# Shaping a nanobody against phage tail assembly chaperone G

The target, phage tail assembly chaperone G from Terribacillus (possibly one domain of it): MALTLKLTLTDDKGKQKEKLYTINKVKAVFLRKALEQDMRIDYTEMKLEVVDELVGFCVDVFGHQFSADEFYEGLNTDELFQTVGRIKAYCRGVQGITEANPPAADEEFEENKDTEPVGK

The starting nanobody: QVQLQESGGGLVQAGGSLRLSCAASGSSFLVPIMGWYRQAPGKEREFVATITLIGSAIYADSVKGRFTISRDNAKNTVYLQMNSLKPEDTAVYYCAVGYFGFLNSEKSFDYWGQGTQVTVSS

The two are predicted to dock like this:
Amino acid sequence: MALTLKLTLTDDKGKQKEKLYTINKVKAVFLRKALEQDMRIDYTEMKLEVVDELVGFCVDVFGHQFSADEFYEGLNTDELFQTVGRIKAYCRGVQGITEANPPAADEEFEENKDTEPVGK
Amino acid sequence: QVQLQESGGGLVQAGGSLRLSCAASGSSFLVPIMGWYRQAPGKEREFVATITLIGSAIYADSVKGRFTISRDNAKNTVYLQMNSLKPEDTAVYYCAVGYFGFLNSEKSFDYWGQGTQVTVSS
Repeated sequence: MALTLKLTLTDDKGKQKEKLYTINKVKAVFLRKALEQDMRIDYTEMKLEVVDELVGFCVDVFGHQFSADEFYEGLNTDELFQTVGRIKAYCRGVQGITEANPPAADEEFEENKDTEPVGK
Repeated sequence: QVQLQESGGGLVQAGGSLRLSCAASGSSFLVPIMGWYRQAPGKEREFVATITLIGSAIYADSVKGRFTISRDNAKNTVYLQMNSLKPEDTAVYYCAVGYFGFLNSEKSFDYWGQGTQVTVSS
């Protein structure tokens, strides 16, 4: 099944835009890399170089449809690692993962608010 | 789809020990992050311990030095050895597994067990 990722990026006019990126298949090299990372990386000691490696993995999985800088810009801090984790799970063949960063449940209770940035 | 089954709960006197087990099934791959949470009556569920695939672990301050988390990767099973138990440890203990995230955050865990009761009498 397809996996989608939503990044909220700033255009050249300073306006935030939601960009949707999709992949349909994951090559076995990414499964192998995801498993190798879990056997090597100590997730209790997350240093910048480790975070950058994991983000680079996500960029590679999506075929460089976006850069690492865009991945970091497009995600809030509280969703960064969950997004990485769901992408890795998709690479492992975990069923039912269709969105790398689905909206949080409490965001659904705020549907009356604009989902776009304020201002026009 | 991952299924989780906890076992090993029960009634124990203060100062005693229990060992909880949780087997993960329904996946052909090792689960990278396994952990334990607990919920006492009338309280929110709280973090107890998490272990990674390579065996690194973190603990809630309230259980450090008394509880030990471990895993058997061949069985895809996580354990919680609970020593020097106190009445304050009385709770339903939940096994949880996840693929990545902050190791002490519920958001990092994608699948949860039904829980096993631990009761520590004084």

The site combines target helices with a loop running through Asp42, Tyr43 and Thr44. The binder's CDR3 reaches a largely hydrophobic patch around target Tyr43 and Phe81, CDR2 lies along the stretch from target Asp38 to Thr44, and CDR1 meets target Asp38 and Arg92. Numbering is sequential along each chain and follows no antibody scheme.

All complexes here are computed models, so every binding outcome is a prediction rather than a measurement. Each mutant is compared with the baseline, the best design up to that point.

## CDR3 and the hydrophobic patch

What does Gly101Thr/Phe102His do to the starting nanobody?

Prediction: The mutant ranks far worse and is dropped. In the baseline, binder Phe102 rests against target Phe81, which binder Gly101 only grazes; the mutant has no reliable pose. A more polar ring or the loss of glycine's flexibility could be responsible.

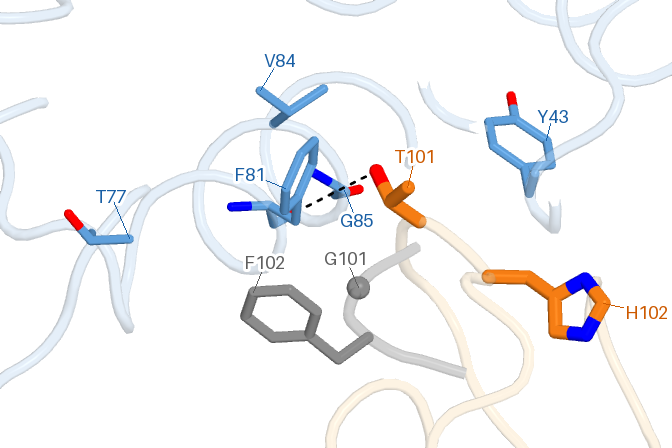
Gly101Thr/Phe102His near target Tyr43, Phe81 and Val84, with old side chains gray, new ones orange and target residues blue. Throughout, dashed lines are the polar contacts of just the one model drawn; a bond that most other predictions lack is treated as absent in the text.

How does Phe100Trp/Asp110Asn fare?

Prediction: It ranks worse, and the baseline stands. Binder Phe100 nestles among target Tyr43, Met46, Leu54, Phe81, Val84 and Gly85, while binder Asp110 just brushes target Arg86. Tryptophan may be too bulky for this pocket, but the mutant cannot be placed with confidence and the two effects are not separated.

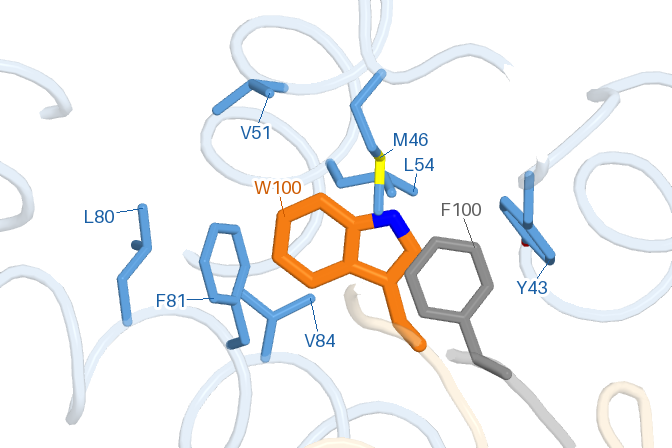
Phe100Trp among target Tyr43, Met46, Leu54 and Phe81.

## CDR2 and the target loop

What follows from Ser56Ile/Ala57Thr?

Prediction: The pair is expected to be strongly deleterious and is discarded. Binder Ser56 hydrogen-bonds to target Asp42 and lies against Thr44, which binder Ala57 hardly reaches. Isoleucine's side chain cannot form that bond, and no dependable complex emerges.

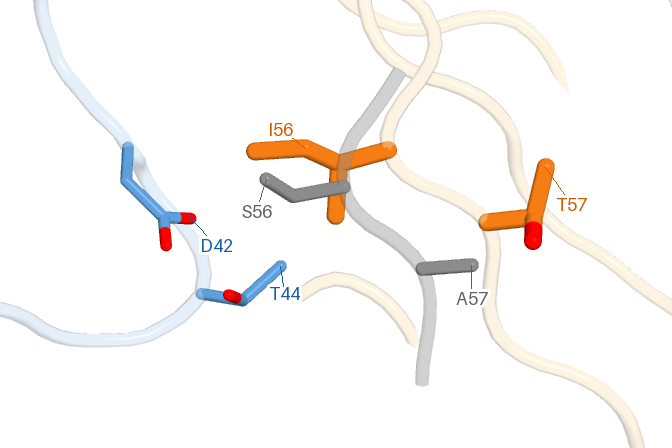
Ser56Ile/Ala57Thr beside target Asp42 and Thr44.

And Ser56Leu alone?

Prediction: This also ranks far worse, with an uncertain pose, and is not kept. Changing binder position 56 is therefore enough to do harm, probably because a bulky hydrocarbon replaces a small hydroxyl beside the carboxylate of target Asp42.

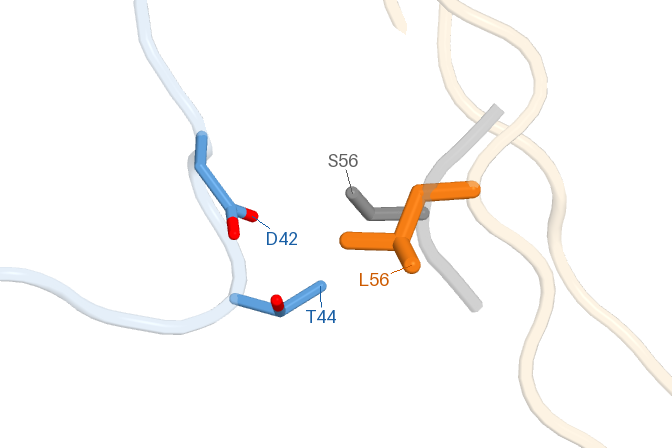
Ser56Leu beside target Asp42 and Thr44.

## CDR1 and CDR3 against the helices

How does Pro32Tyr compare with the baseline?

Prediction: It ranks worse, so proline stays. Binder Pro32 in CDR1 sits against target Asp38, whereas the mutant's contacts cannot be read reliably. Tyrosine is much larger and lacks proline's backbone constraint, and either difference might unsettle the loop.

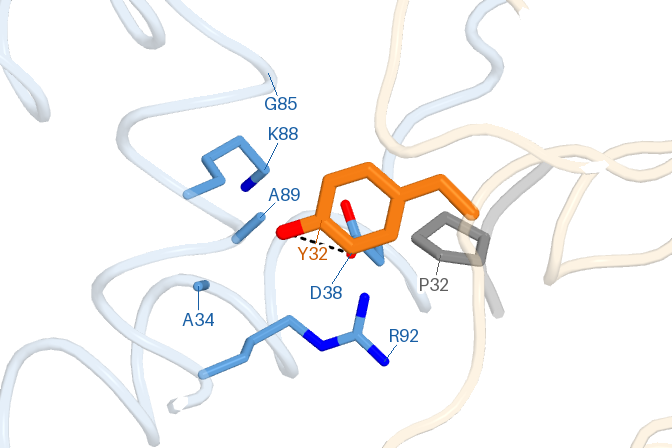
Pro32Tyr with target Asp38, Lys88 and Arg92.

What is the effect of Pro32Val/Phe100Arg?

Prediction: The combination is predicted to be strongly deleterious and is set aside. It alters both the proline beside target Asp38 and the ring in the pocket, leaving no trustworthy pose. Burying arginine's charge among nonpolar side chains is a plausible cost, though valine may contribute.

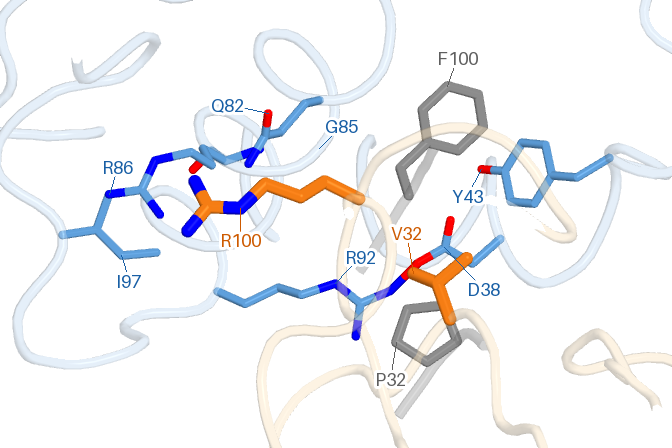
Pro32Val/Phe100Arg laid onto the earlier design's pose, with target Asp38, Tyr43, Arg86 and Arg92.

## CDR2 and CDR3 around the pocket

Where does Thr52Ile/Phe102Pro rank?

Prediction: It ranks better and becomes the baseline. In CDR2, Thr52 only skims target Tyr43 and Thr44, but Ile52 packs against Asp42 and Tyr43. In CDR3, Pro102 trades phenylalanine's packing on target Phe81 for a light touch on Phe81 and Gln82.

Elsewhere, binder Phe29 gains target Leu35 and binder Tyr99 gains target Arg92, while binder Ser56 leaves target Thr44. Added nonpolar contact or a stiffer CDR3 could explain the gain.

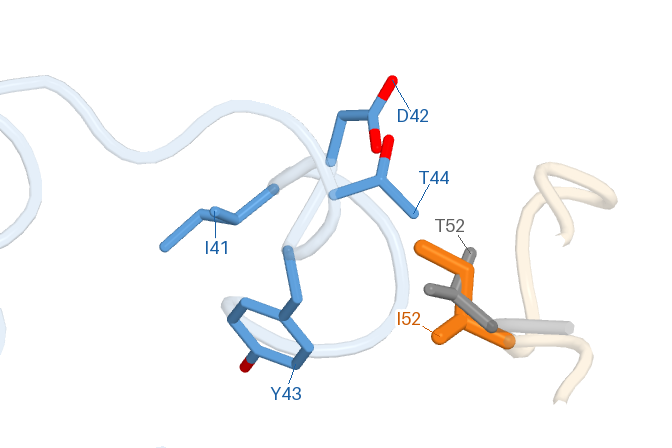
Thr52Ile beside target Ile41, Asp42, Tyr43 and Thr44.

What happens with Phe100Tyr?

Prediction: The replacement is predicted to be deleterious and is rejected. Binder Tyr100 keeps most pocket contacts but loses target Gly85 as the pose shifts. A new salt bridge from binder Asp110 to target Arg86 does not compensate. The only chemical difference is a hydroxyl, which suggests that the pocket prefers a wholly nonpolar ring.

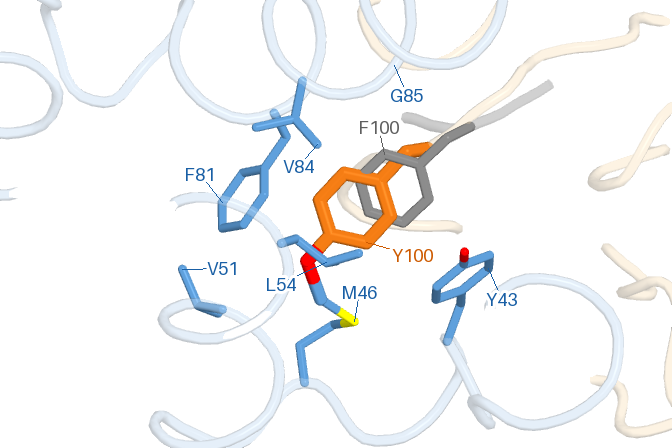
Phe100Tyr among target Tyr43, Met46, Phe81 and Gly85.

What does Ile54Leu do in CDR2?

Prediction: The mutant ranks far worse and is dropped. Binder Ile54 leans on target Met39 and Asp42, and with leucine the complex cannot be modelled confidently. The side chains differ only in branching, and the contacts do not explain so large an effect.

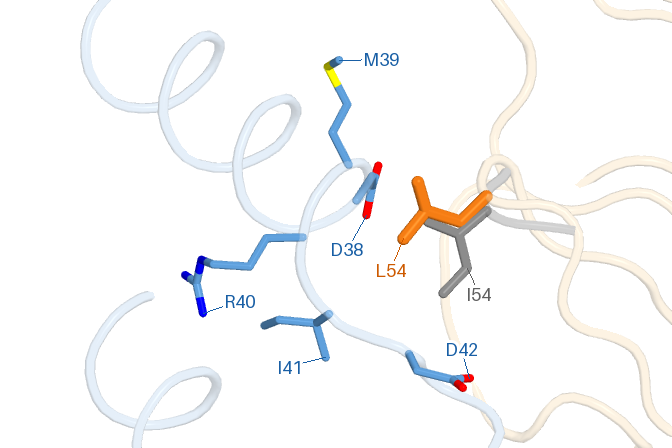
Ile54Leu near target Asp38, Met39 and Asp42.

How does Ile54His/Asp110Leu fare?

Prediction: The pair is predicted to be beneficial, and both replacements carry forward. Binder His54 gives up packing on target Asp42 but stays against Met39 and hydrogen-bonds to its backbone. Binder Leu110 settles on target Gly85 and Arg86, where aspartate has no steady contact.

The pose shifts, bringing binder Val2, Phe29 and Tyr99 against target Val94, Arg92 and Gly85, respectively. Binder Pro32 loses target Arg92, binder Ile52 loses target Tyr43, and binder Ser56 no longer bonds to target Asp42. The new bond and leucine's cover of the helix may both help, but neither is tested alone.

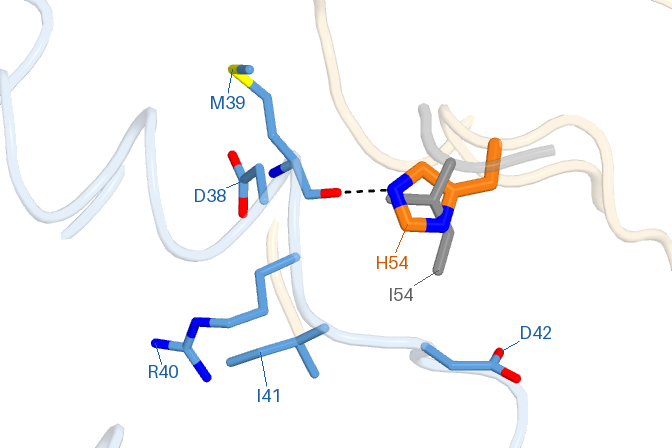
Ile54His near target Asp38, Met39 and Asp42.

## CDR3 along the target helix

What comes of Pro102Phe/Leu110Asp, which restores two starting residues?

Prediction: It ranks far worse, leaving the baseline unchanged. Binder Pro102 by now rests on target Phe81, and binder Leu110 on target Gly85 and Arg86; the mutant has no convincing pose. At least one of these two binder residues appears to matter in this background.

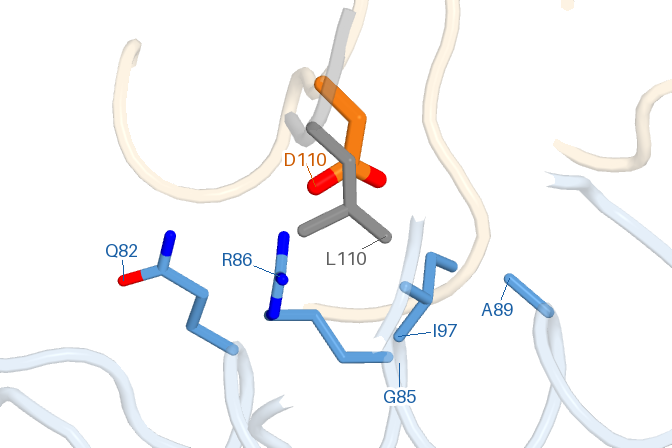
Leu110Asp facing target Gln82, Gly85 and Arg86.

How does Lys107Met compare?

Prediction: It ranks better and joins the baseline. Both lysine and methionine lie against target Asp78, so the contacts leave the gain unexplained. Even beside an acidic residue, binder position 107 does not seem to need a positive charge.

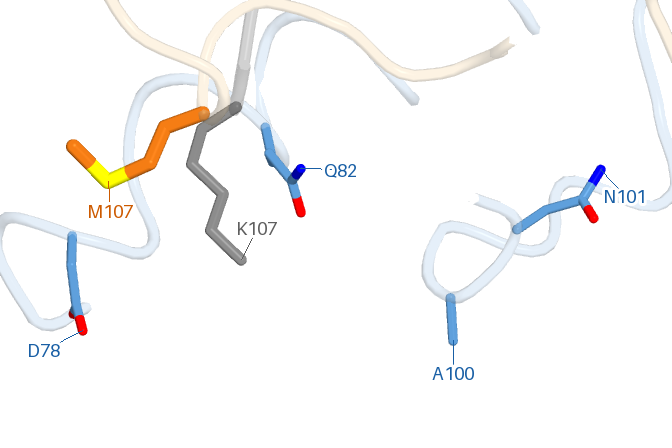
Lys107Met near target Asp78 and Gln82.

What is expected of Tyr99Ser/Tyr111His?

Prediction: The pair is computed to be strongly deleterious and is discarded. Binder Tyr99 spreads over target Gly85, Lys88, Ala89 and Arg92, with a backbone hydrogen bond to Lys88, while binder Tyr111 covers target Val94 and Ile97. The mutant's placement is uncertain. Serine probably cannot replace so broad a surface, and histidine may suit the nonpolar neighbours less well.

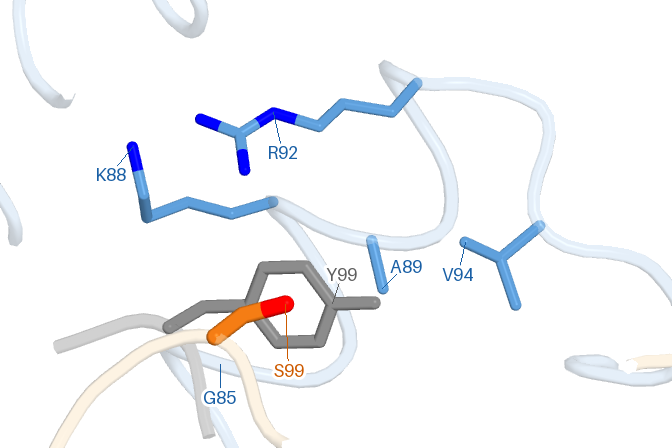
Tyr99Ser facing target Gly85, Lys88, Ala89 and Arg92.

Where does Phe100Trp/Pro102Met rank?

Prediction: It ranks far worse and is not kept. Binder Trp100 retains the pocket contacts, which now include target Val51, and adds target Lys88. Binder Met102 reaches target Met46 as well as Phe81.

However, the pose shifts. Although binder Met107 gains a backbone hydrogen bond to target Gln82, binder Tyr99 loses its bond to target Lys88, and binder Leu110 and Tyr111 lose target Gly85 and Ile97, respectively. The larger side chains may gain local contact at the expense of the wider fit.

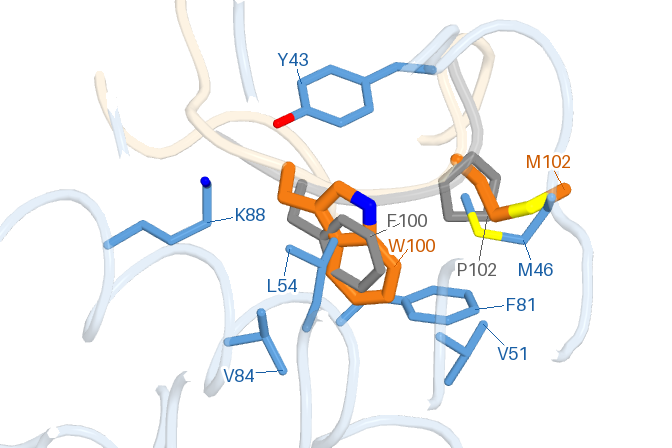
Phe100Trp/Pro102Met among target Tyr43, Met46, Phe81 and Lys88.

## The CDR1 and CDR2 flank

What does Pro32Trp/Leu53Ile do?

Prediction: It is predicted to be strongly deleterious, so the baseline holds. The nanobody adopts a different pose, with binder Trp32 against target Tyr43 instead of proline's partner, Asp38. Binder Leu53 packs against target Asp38 and Met39, whereas Ile53 finds no lasting partner. Either tryptophan's bulk or isoleucine's branching could drive the rearrangement.

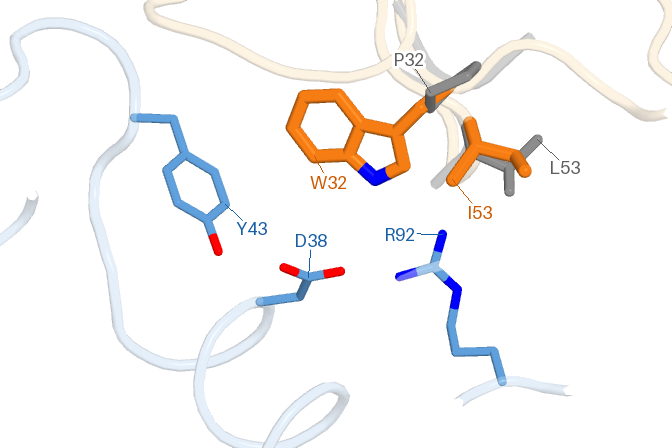
Pro32Trp/Leu53Ile with the old binder laid onto the new pose, near target Asp38, Tyr43 and Arg92.

What is the effect of Leu30Gly in CDR1?

Prediction: The replacement is predicted to be beneficial and is kept. Binder Leu30 scarcely meets target Arg92, but Gly30 hydrogen-bonds to it through the backbone. As the pose shifts, binder Ile52 regains target Tyr43, binder His54 loses its bond to target Met39, and binder Tyr111 leaves target Val94 and Ile97. Glycine's small size and flexibility may let the backbone approach the arginine.

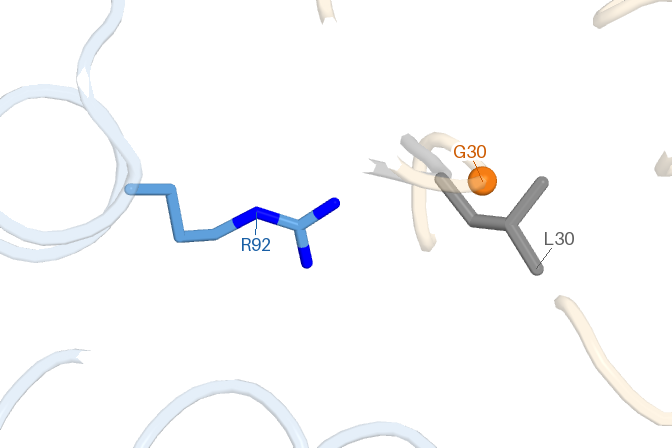
Leu30Gly beside target Arg92.

## The whole interface

The best design overall: QVQLQESGGGLVQAGGSLRLSCAASGSSFGVPIMGWYRQAPGKEREFVATIILHGSAIYADSVKGRFTISRDNAKNTVYLQMNSLKPEDTAVYYCAVGYFGPLNSEMSFLYWGQGTQVTVSS

It carries Leu30Gly/Thr52Ile/Ile54His/Phe102Pro/Lys107Met/Asp110Leu, ranks far better than the starting nanobody and has a confidently predicted interface.

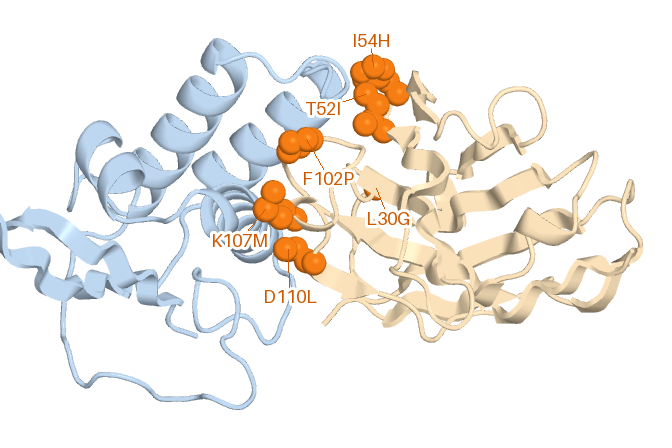
The whole final complex, with the target pale blue, the binder pale orange and side chains that differ from the start as orange spheres.

The predictions favor a binder centred on two aromatic residues. Phe100 fills the pocket formed by target Tyr43, Met46, Val51, Leu54, Phe81 and Val84, and binder Tyr99 lies along the target helix from Gly85 to Arg92. Around them, uncharged side chains are preferred: binder Pro102 on target Phe81, binder Met107 on target Asp78 and Phe81, binder Leu110 on target Gln82, Gly85 and Arg86, and binder Ile52 on target Tyr43. Of these four, only Met107 is tested alone.

On the flank, the models favor glycine at binder position 30, bonding to target Arg92, and keeping binder Pro32 and Leu53 against target Asp38. Small, polar Ser56 fares better than the hydrophobic alternatives tried, and histidine is accommodated at binder position 54, although neither hydrogen bond survives in the best design.

The predictions argue against a larger, more polar or charged residue at binder position 100, big aromatics at 32, bulky hydrophobes at 56, leucine at 54, and giving up the tyrosines at 99 and 111 together.